Q: What surface of the target does the binder cover?

A: Mostly a set of strands, with their adjoining loops, on AP-1 complex subunit gamma-1 isoform X1 from Zeugodacus cucurbitae, of which this may be one domain. The binder is a nanobody that reaches them chiefly through CDR2 and CDR3. Structures and outcomes here are model predictions, and experiments might disagree.

Q: These are the sequences, numbered sequentially rather than by an antibody scheme.

Target: MDRNPQGPILTVLNKNDLLVQLVPVRRNDHLQIFMTTTNNSPTTLEEYICQAAVPRAFSLQMLSPSAMVLPPGGVITQELRVVSTSNAILRMRLRILYTVDGQLVVEQTEVTGFPDAALE

Starting nanobody: QVQLVESGGGLVQPGGSLRLSCAASGSTSGVVSRGWYRQAPGKQRELVAHIFRSGTTSYADSVKGRFTISRDNAKNTVYLQMNSLKPEDTAVYYCNEITANYLTGNPWDLDALESWGQGTQVTVSS

A model of the two together, with the target as the first chain:
Amino acid sequence: MDRNPQGPILTVLNKNDLLVQLVPVRRNDHLQIFMTTTNNSPTTLEEYICQAAVPRAFSLQMLSPSAMVLPPGGVITQELRVVSTSNAILRMRLRILYTVDGQLVVEQTEVTGFPDAALE
Amino acid sequence: QVQLVESGGGLVQPGGSLRLSCAASGSTSGVVSRGWYRQAPGKQRELVAHIFRSGTTSYADSVKGRFTISRDNAKNTVYLQMNSLKPEDTAVYYCNEITANYLTGNPWDLDALESWGQGTQVTVSS
């Protein structure tokens, strides 16, 4: 069965000229999530790391980000894959870490509005 | 499972120096950063310094120019060299390690991606 419904774009952070968006895509056996992090500031961000947590009913895999340095106007992409072991509704907690001029910045948010991750 | 053991705390006069050590035992796979936090009586725990996998360092403004974080990867040990100590540096200093970039669990708390030592006391007093 070839179904590929794309869910809505989820804006999960828009702060300090940093925009983080998730684009969930339903696959036959998992939810594929494309994360983009866009630096709209005039400064370079370094040591970029995204951490994620999902409830026990889900299995999460995070692939490597496209980069860990984000110059002005740059974009980092990162793929996540989620498999549900139940009919629970997906919630995800994200923590974004990076440095600006040697200062650590930590932002944390919770994301809802995902399409159904229990796809099979 | 990582265990972190701090050492090197003690009593020192203002203007003095101490060097803290944090030895890690267990797997170093997936280490993102290692760092030091401190907590003074009646205050919240605050960041002091981080060293990232790349070797890049980050410091709180209150310690810049006085404290230096470093590491010895062969010994799985991170150090905090503290110079020009002031009474306001008096605190329990905790070593921290962040490993793994995702978690599944119940409760699902991102703080579980961090490991903490038991702390070492630093007292700056004449």

Each variant substitutes binder residues in the template, the best design so far. In CDR3, Asn106 rests against target Arg56. Does predicted binding survive Asn106Thr intact?

A: Yes, intact, and the template stays. Thr106 only grazes target Ala52, Ala53 and Val54, while binder Leu103 loses its backbone hydrogen bonds. This stretch seems able to rearrange at little cost.

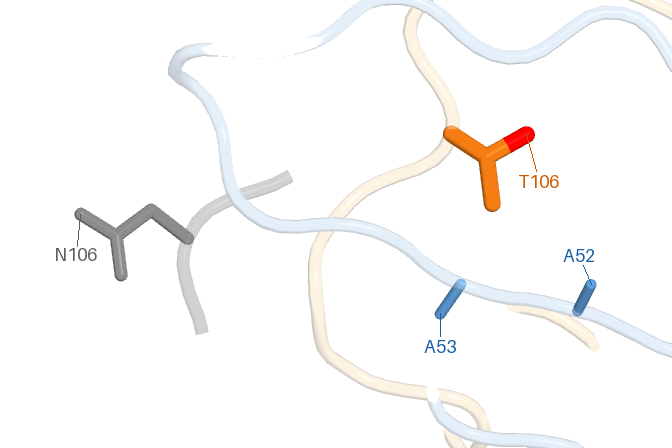
Asn106Thr near target Ala52 and Ala53, the old binder laid onto the new pose, with the old side chain gray, the new one orange and target residues blue. Throughout, dashed lines are the polar contacts of just the one model drawn; some don't hold up in repeat predictions, and the text doesn't count them.

Q: In CDR3, Tyr102 lies against target Leu60, Gln61 and Met62, and Asp111 forms a salt bridge with target Arg95. True or false: Tyr102Arg+Asp111Trp changes predicted binding very little.

A: False; it deteriorates, and the binder cannot be placed reliably. Losing the aromatic ring, the charge pair or both could be responsible.

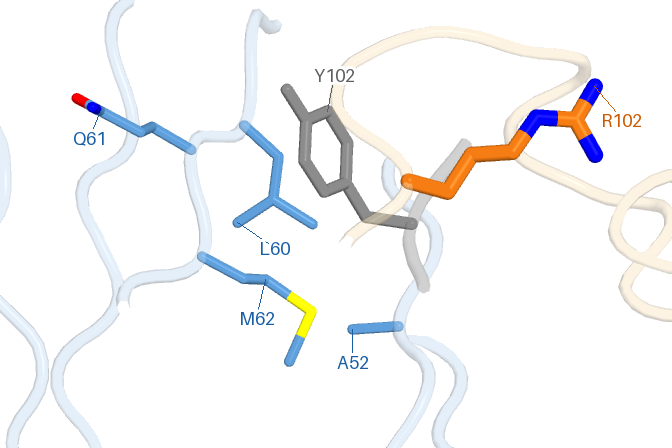
Tyr102Arg with target Ala52, Leu60, Gln61 and Met62.

Q: Nearby, Trp108 spreads over target Ala53 to Pro55 and Arg93, among others, and Leu110 nestles between target Gln51 to Ala53 and Arg93 to Arg95. Is the target expected to be bound less tightly after Tyr102Met+Trp108Val+Leu110Lys?

A: Yes, far less tightly, with no dependable pose. Two rings go and a charge arrives beside arginines, all plausible costs that cannot be separated.

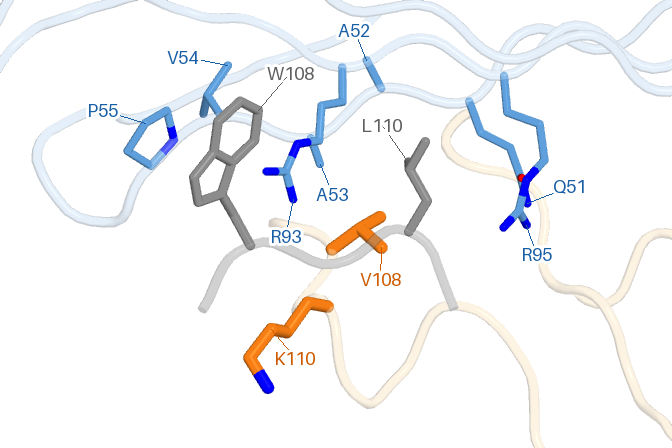
Leu110Lys and Trp108Val laid onto the earlier pose, with target Gln51 to Pro55, Arg93 and Arg95.

Q: CDR2's Phe52 covers target Glu47, Thr99 and Leu104. Does modelled binding survive Phe52Asp+Tyr102Arg+Leu110Phe intact?

A: No, it weakens greatly, and the pose is uncertain. Aspartate might be repelled by Glu47, but either CDR3 substitution could also hurt.

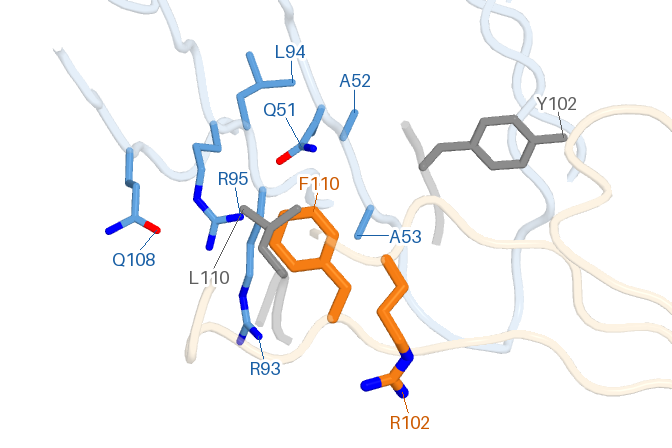
Leu110Phe and Tyr102Arg, with target Gln51 to Ala53 and Arg93 to Arg95.

Q: CDR1's Val31 has no steady contact, and CDR3's Leu113 leans on target Gln51. True or false: Val31Phe+Leu113Tyr changes predicted binding very little.

A: False; it improves, and this becomes the template. Tyr113 packs against target Gln51 and Ala52 and hydrogen-bonds to the Ala52 backbone. Binder Pro107 gains a backbone bond with target Val54 as Leu103 loses its own. Phe31 finds no lasting partner, so tyrosine is the likelier contributor, though it is not isolated.

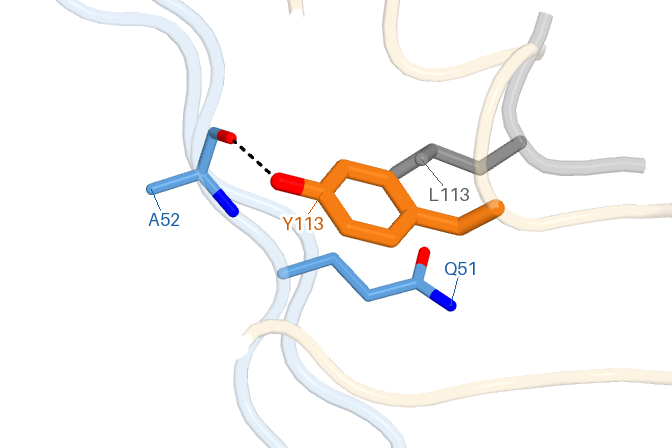
Leu113Tyr with target Gln51 and Ala52.

Q: Leu110 still sits among target Gln51 to Ala53, Arg93, Arg95 and Gln108. Is the target expected to be bound less tightly after Leu110Phe alone?

A: Yes, less tightly. The ring keeps those neighbours and adds target Leu94, but binder Asp111 loses its salt bridge to Arg95. The site probably suits leucine's size and shape better.

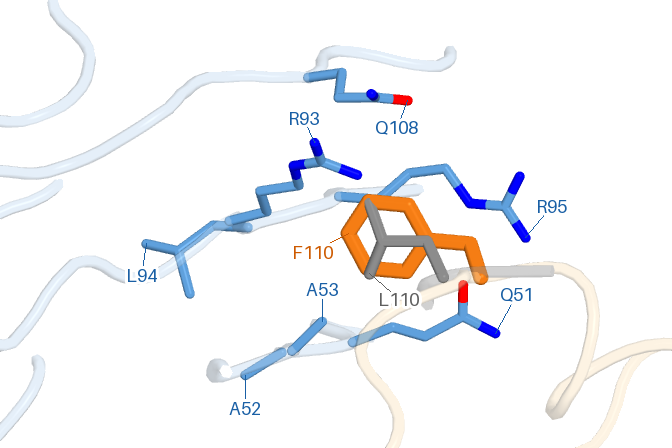
Leu110Phe with target Gln51 to Ala53, Arg93 to Arg95 and Gln108.

Q: In CDR2, Ser58 hydrogen-bonds to the backbone of target Gly102 and Leu104, and Tyr59 brushes target Gly102 and Gln103. CDR3's Asn101 has no steady partner. Does predicted binding survive Ser58Asn+Tyr59Leu+Asn101Asp intact?

A: No, it weakens greatly. Asn58 touches Gly102 and Gln103 without serine's hydrogen bonds, the other two make no stable contact, and binder Pro107 loses its backbone bond. A poorly paired amide may contribute, but the blame cannot be assigned.

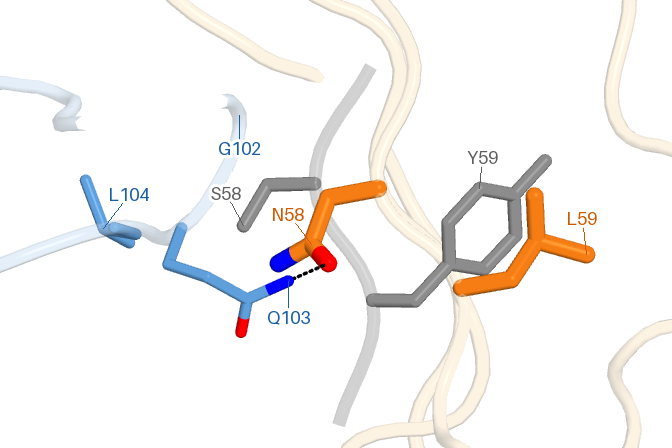
Ser58Asn and Tyr59Leu with target Gly102, Gln103 and Leu104.

Q: Tyr113 bonds to the backbone of target Ala52. True or false: Tyr113Phe changes predicted binding very little.

A: False; it deteriorates. The ring still meets target Gln51 and Ala52, but the hydrogen bond goes, and binder Leu110 slips off Gln51. The hydroxyl appears useful in this template.

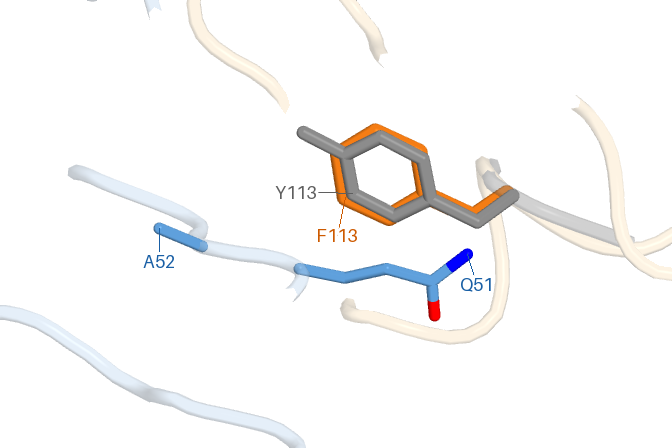
Tyr113Phe with target Gln51 and Ala52.

Q: CDR2's Arg53 has no steady contact, and Tyr59 only skims the target. Is the target expected to be bound less tightly after Arg53Tyr+Tyr59Met?

A: No, about equally tightly, so the template stays. Tyr53 finds no partner, and Met59 bonds to target Gly102 and Gln103 through its backbone, which suggests that neither side chain matters much.

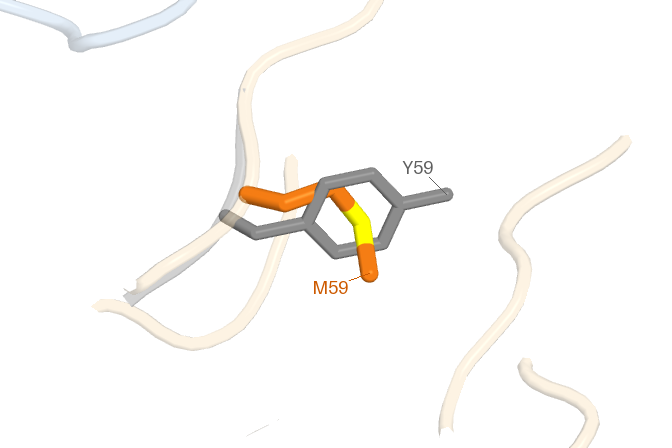
Tyr59Met, with no target residue close enough to be drawn.

Q: Phe52 rests on target Glu47 and Thr99, Pro107 shares a backbone bond with target Val54, and Leu110 fills its usual site. Does modelled binding survive Phe52Met+Pro107Val+Leu110Gln intact?

A: No, it weakens greatly, leaving no trustworthy pose. Losing a ring, loosening the loop and making a packed position polar may each contribute.

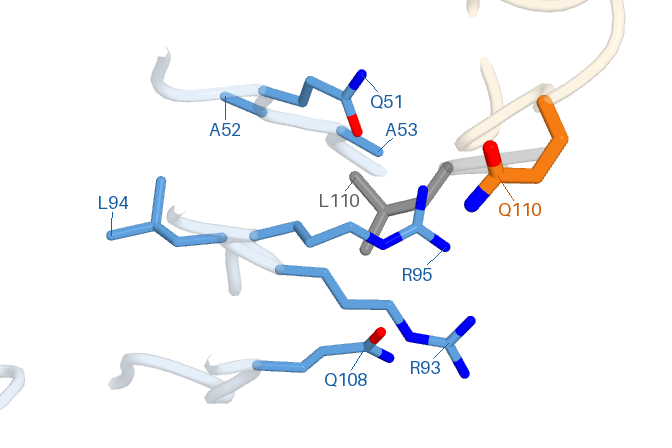
Leu110Gln laid onto the earlier pose, with target Gln51 to Ala53 and Arg93 to Arg95.

Q: Asn106 now hydrogen-bonds to the backbone of target Phe58. True or false: Asn106Asp changes predicted binding very little.

A: True, and the template stays. Asp106 forms a salt bridge with target Arg56, and binder Pro107 and Trp108 gain contacts. The new charge pair may merely offset the lost bond and the cost of shedding water.

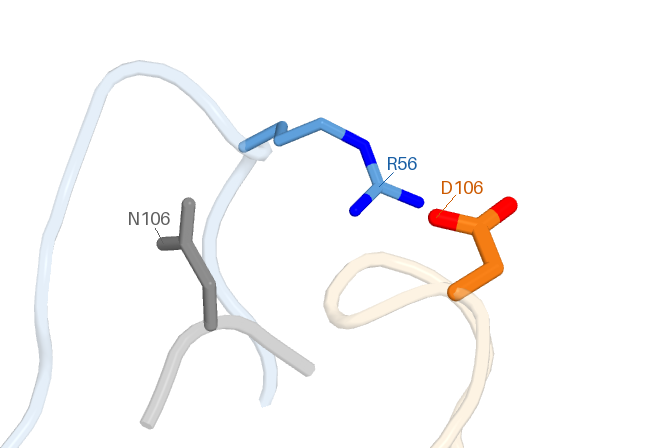
Asn106Asp with target Arg56, the old binder laid onto the new pose.

Q: CDR3's Ile98 touches target Leu97, and Asp111 pairs with target Arg95. Is the target expected to be bound less tightly after Ile98Val+Asp111Tyr?

A: Yes, far less tightly, and no reliable pose emerges. Again an aromatic replaces Asp111, but shortening Ile98 could also loosen the nonpolar packing.

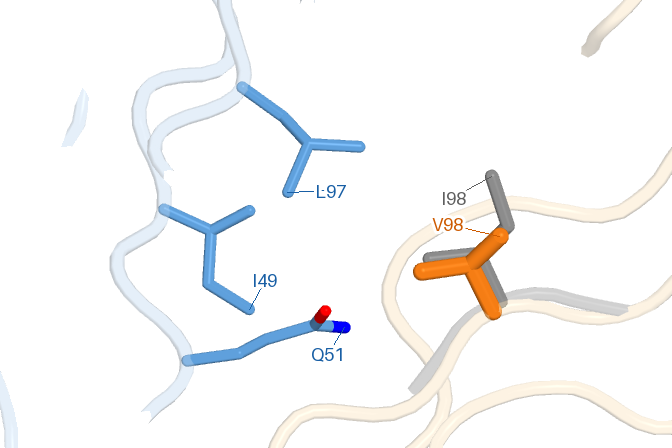
Ile98Val with target Ile49, Gln51 and Leu97.

Q: Ser58 still bonds to the backbone of target Gly102 and Leu104. Does predicted binding survive Ser58Val intact?

A: Yes, and it improves greatly, giving a new template. Val58 packs against target Thr99, Gly102, Gln103 and Leu104. A compact nonpolar side chain apparently gains more here than serine does from hydrogen bonds that water could also supply.

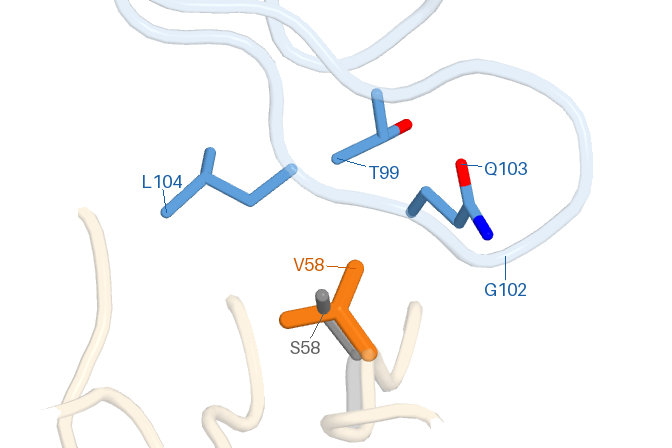
Ser58Val with target Thr99, Gly102, Gln103 and Leu104.

Q: Leu103 now lacks a steady contact, and Asn106 just grazes target Leu60. True or false: Leu103Gly+Asn106Ser changes predicted binding very little.

A: False; it improves, and both are carried forward. The Gly103 backbone bonds to target Gln61 and Met62, Ser106 bonds to target Leu60 through backbone and side chain, and binder Tyr102 bonds to the backbone of target Cys50. Together, the smaller residues probably let CDR3 settle along this strand.

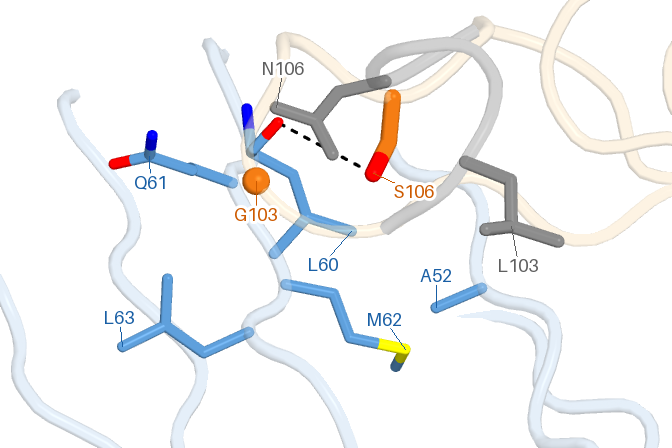
Asn106Ser and Leu103Gly with target Ala52 and Leu60 to Leu63.

Q: Val58 sits against target Thr99 and Gly102 to Leu104, while Leu110 keeps its site and has a backbone bond to target Arg95. Is the target expected to be bound less tightly after Val58Phe+Leu110Ser?

A: Yes, far less tightly, with no convincing pose. Phenylalanine may crowd one site and serine underfill the other.

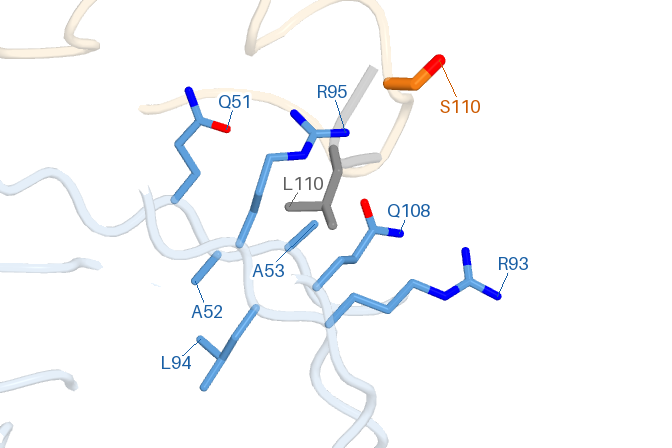
Leu110Ser laid onto the earlier pose, with target Gln51 to Ala53 and Arg93 to Arg95.

Q: CDR2's Thr57 skims target Gly102. In CDR3, the Thr99 backbone bonds to target Gln51, and Gly105 brushes target Leu60. Does modelled binding survive Thr57Ile+Thr99Tyr+Gly105Thr intact?

A: Yes, and it improves, so all three enter the template. Ile57 has no steady contact, Tyr99 keeps the backbone bond, and Thr105 only grazes target Ser59 and Leu60. These contacts do not explain the gain.

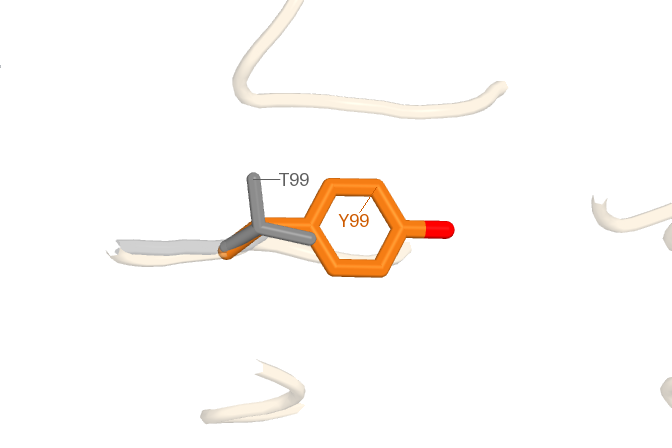
Thr99Tyr, with no target residue close enough to be drawn.

Q: Tyr113 retains its contacts with target Gln51 and Ala52. True or false: in this template, Tyr113Phe changes predicted binding very little.

A: True, and the template stays. The ring keeps its packing and again loses the hydrogen bond, while binder Leu47 regains contact with target Leu104. The hydroxyl's value seems to depend on the rest of the interface.

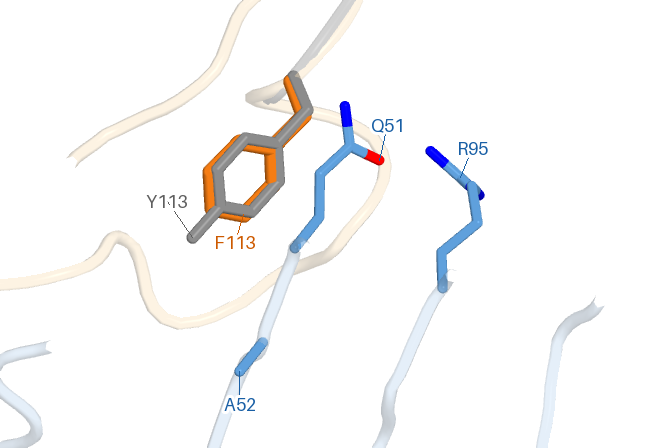
Tyr113Phe with target Gln51, Ala52 and Arg95.

Q: CDR2's Thr56 hydrogen-bonds to target Glu47, Tyr59 shares a backbone bond with target Gly102, and Tyr113 is as before. Is the target expected to be bound less tightly after Thr56Pro+Tyr59Arg+Tyr113His?

A: Yes, far less tightly. Pro56 hardly reaches Glu47, the Arg59 backbone bonds to target Gln103, and His113 keeps the Ala52 hydrogen bond but packs only against Gln51. Proline's lost bond and rigid backbone are plausible culprits, though not isolated.

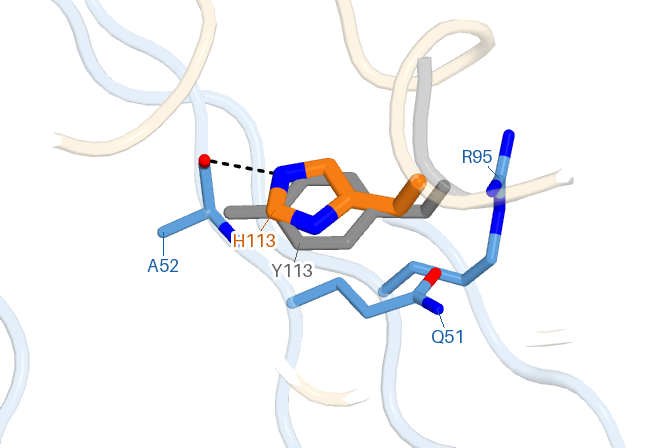
Tyr113His with target Gln51, Ala52 and Arg95.

Q: Which design is best overall?

A: The current template, carrying Val31Phe+Thr57Ile+Ser58Val+Thr99Tyr+Leu103Gly+Gly105Thr+Asn106Ser+Leu113Tyr. It is predicted to bind far better than the start, with a confidently modelled interface.

Final nanobody: QVQLVESGGGLVQPGGSLRLSCAASGSTSGFVSRGWYRQAPGKQRELVAHIFRSGTIVYADSVKGRFTISRDNAKNTVYLQMNSLKPEDTAVYYCNEIYANYGTTSPWDLDAYESWGQGTQVTVSS

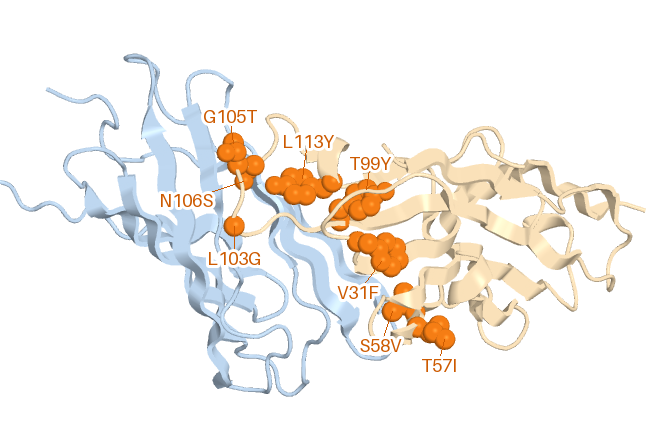
The final complex, with the target pale blue, the binder pale orange and side chains that differ from the start as orange spheres.

Q: What does this target want from a binder?

A: The predictions favor a compact nonpolar side chain at binder position 58, where valine meets target Thr99, Gly102 and Gln103. They favor leucine at 110, between the target's Gln51 to Ala53 stretch and its Arg93 and Arg95. Position 113 suits an aromatic ring over target Gln51 and Ala52, with tyrosine's hydroxyl helping in some settings. Glycine at 103 with serine at 106 appears to allow backbone pairing along target Leu60 to Met62.

They also support keeping the binder's Phe52 and Thr56 beside target Glu47, Ile98 on target Leu97, and the rings of Tyr102 and Trp108, though these are only changed in combinations. The same caution applies to Asp111, whose salt bridge is absent from the final model, where binder Asp109 pairs with target Arg93.

The clearest thing to avoid is replacing Leu110: phenylalanine alone lowers predicted binding, and every combination with a charged or polar residue there fares far worse. Combinations with larger side chains at 58 or aromatics at 111 also do poorly, and an added salt bridge to target Arg56 brings no predicted gain.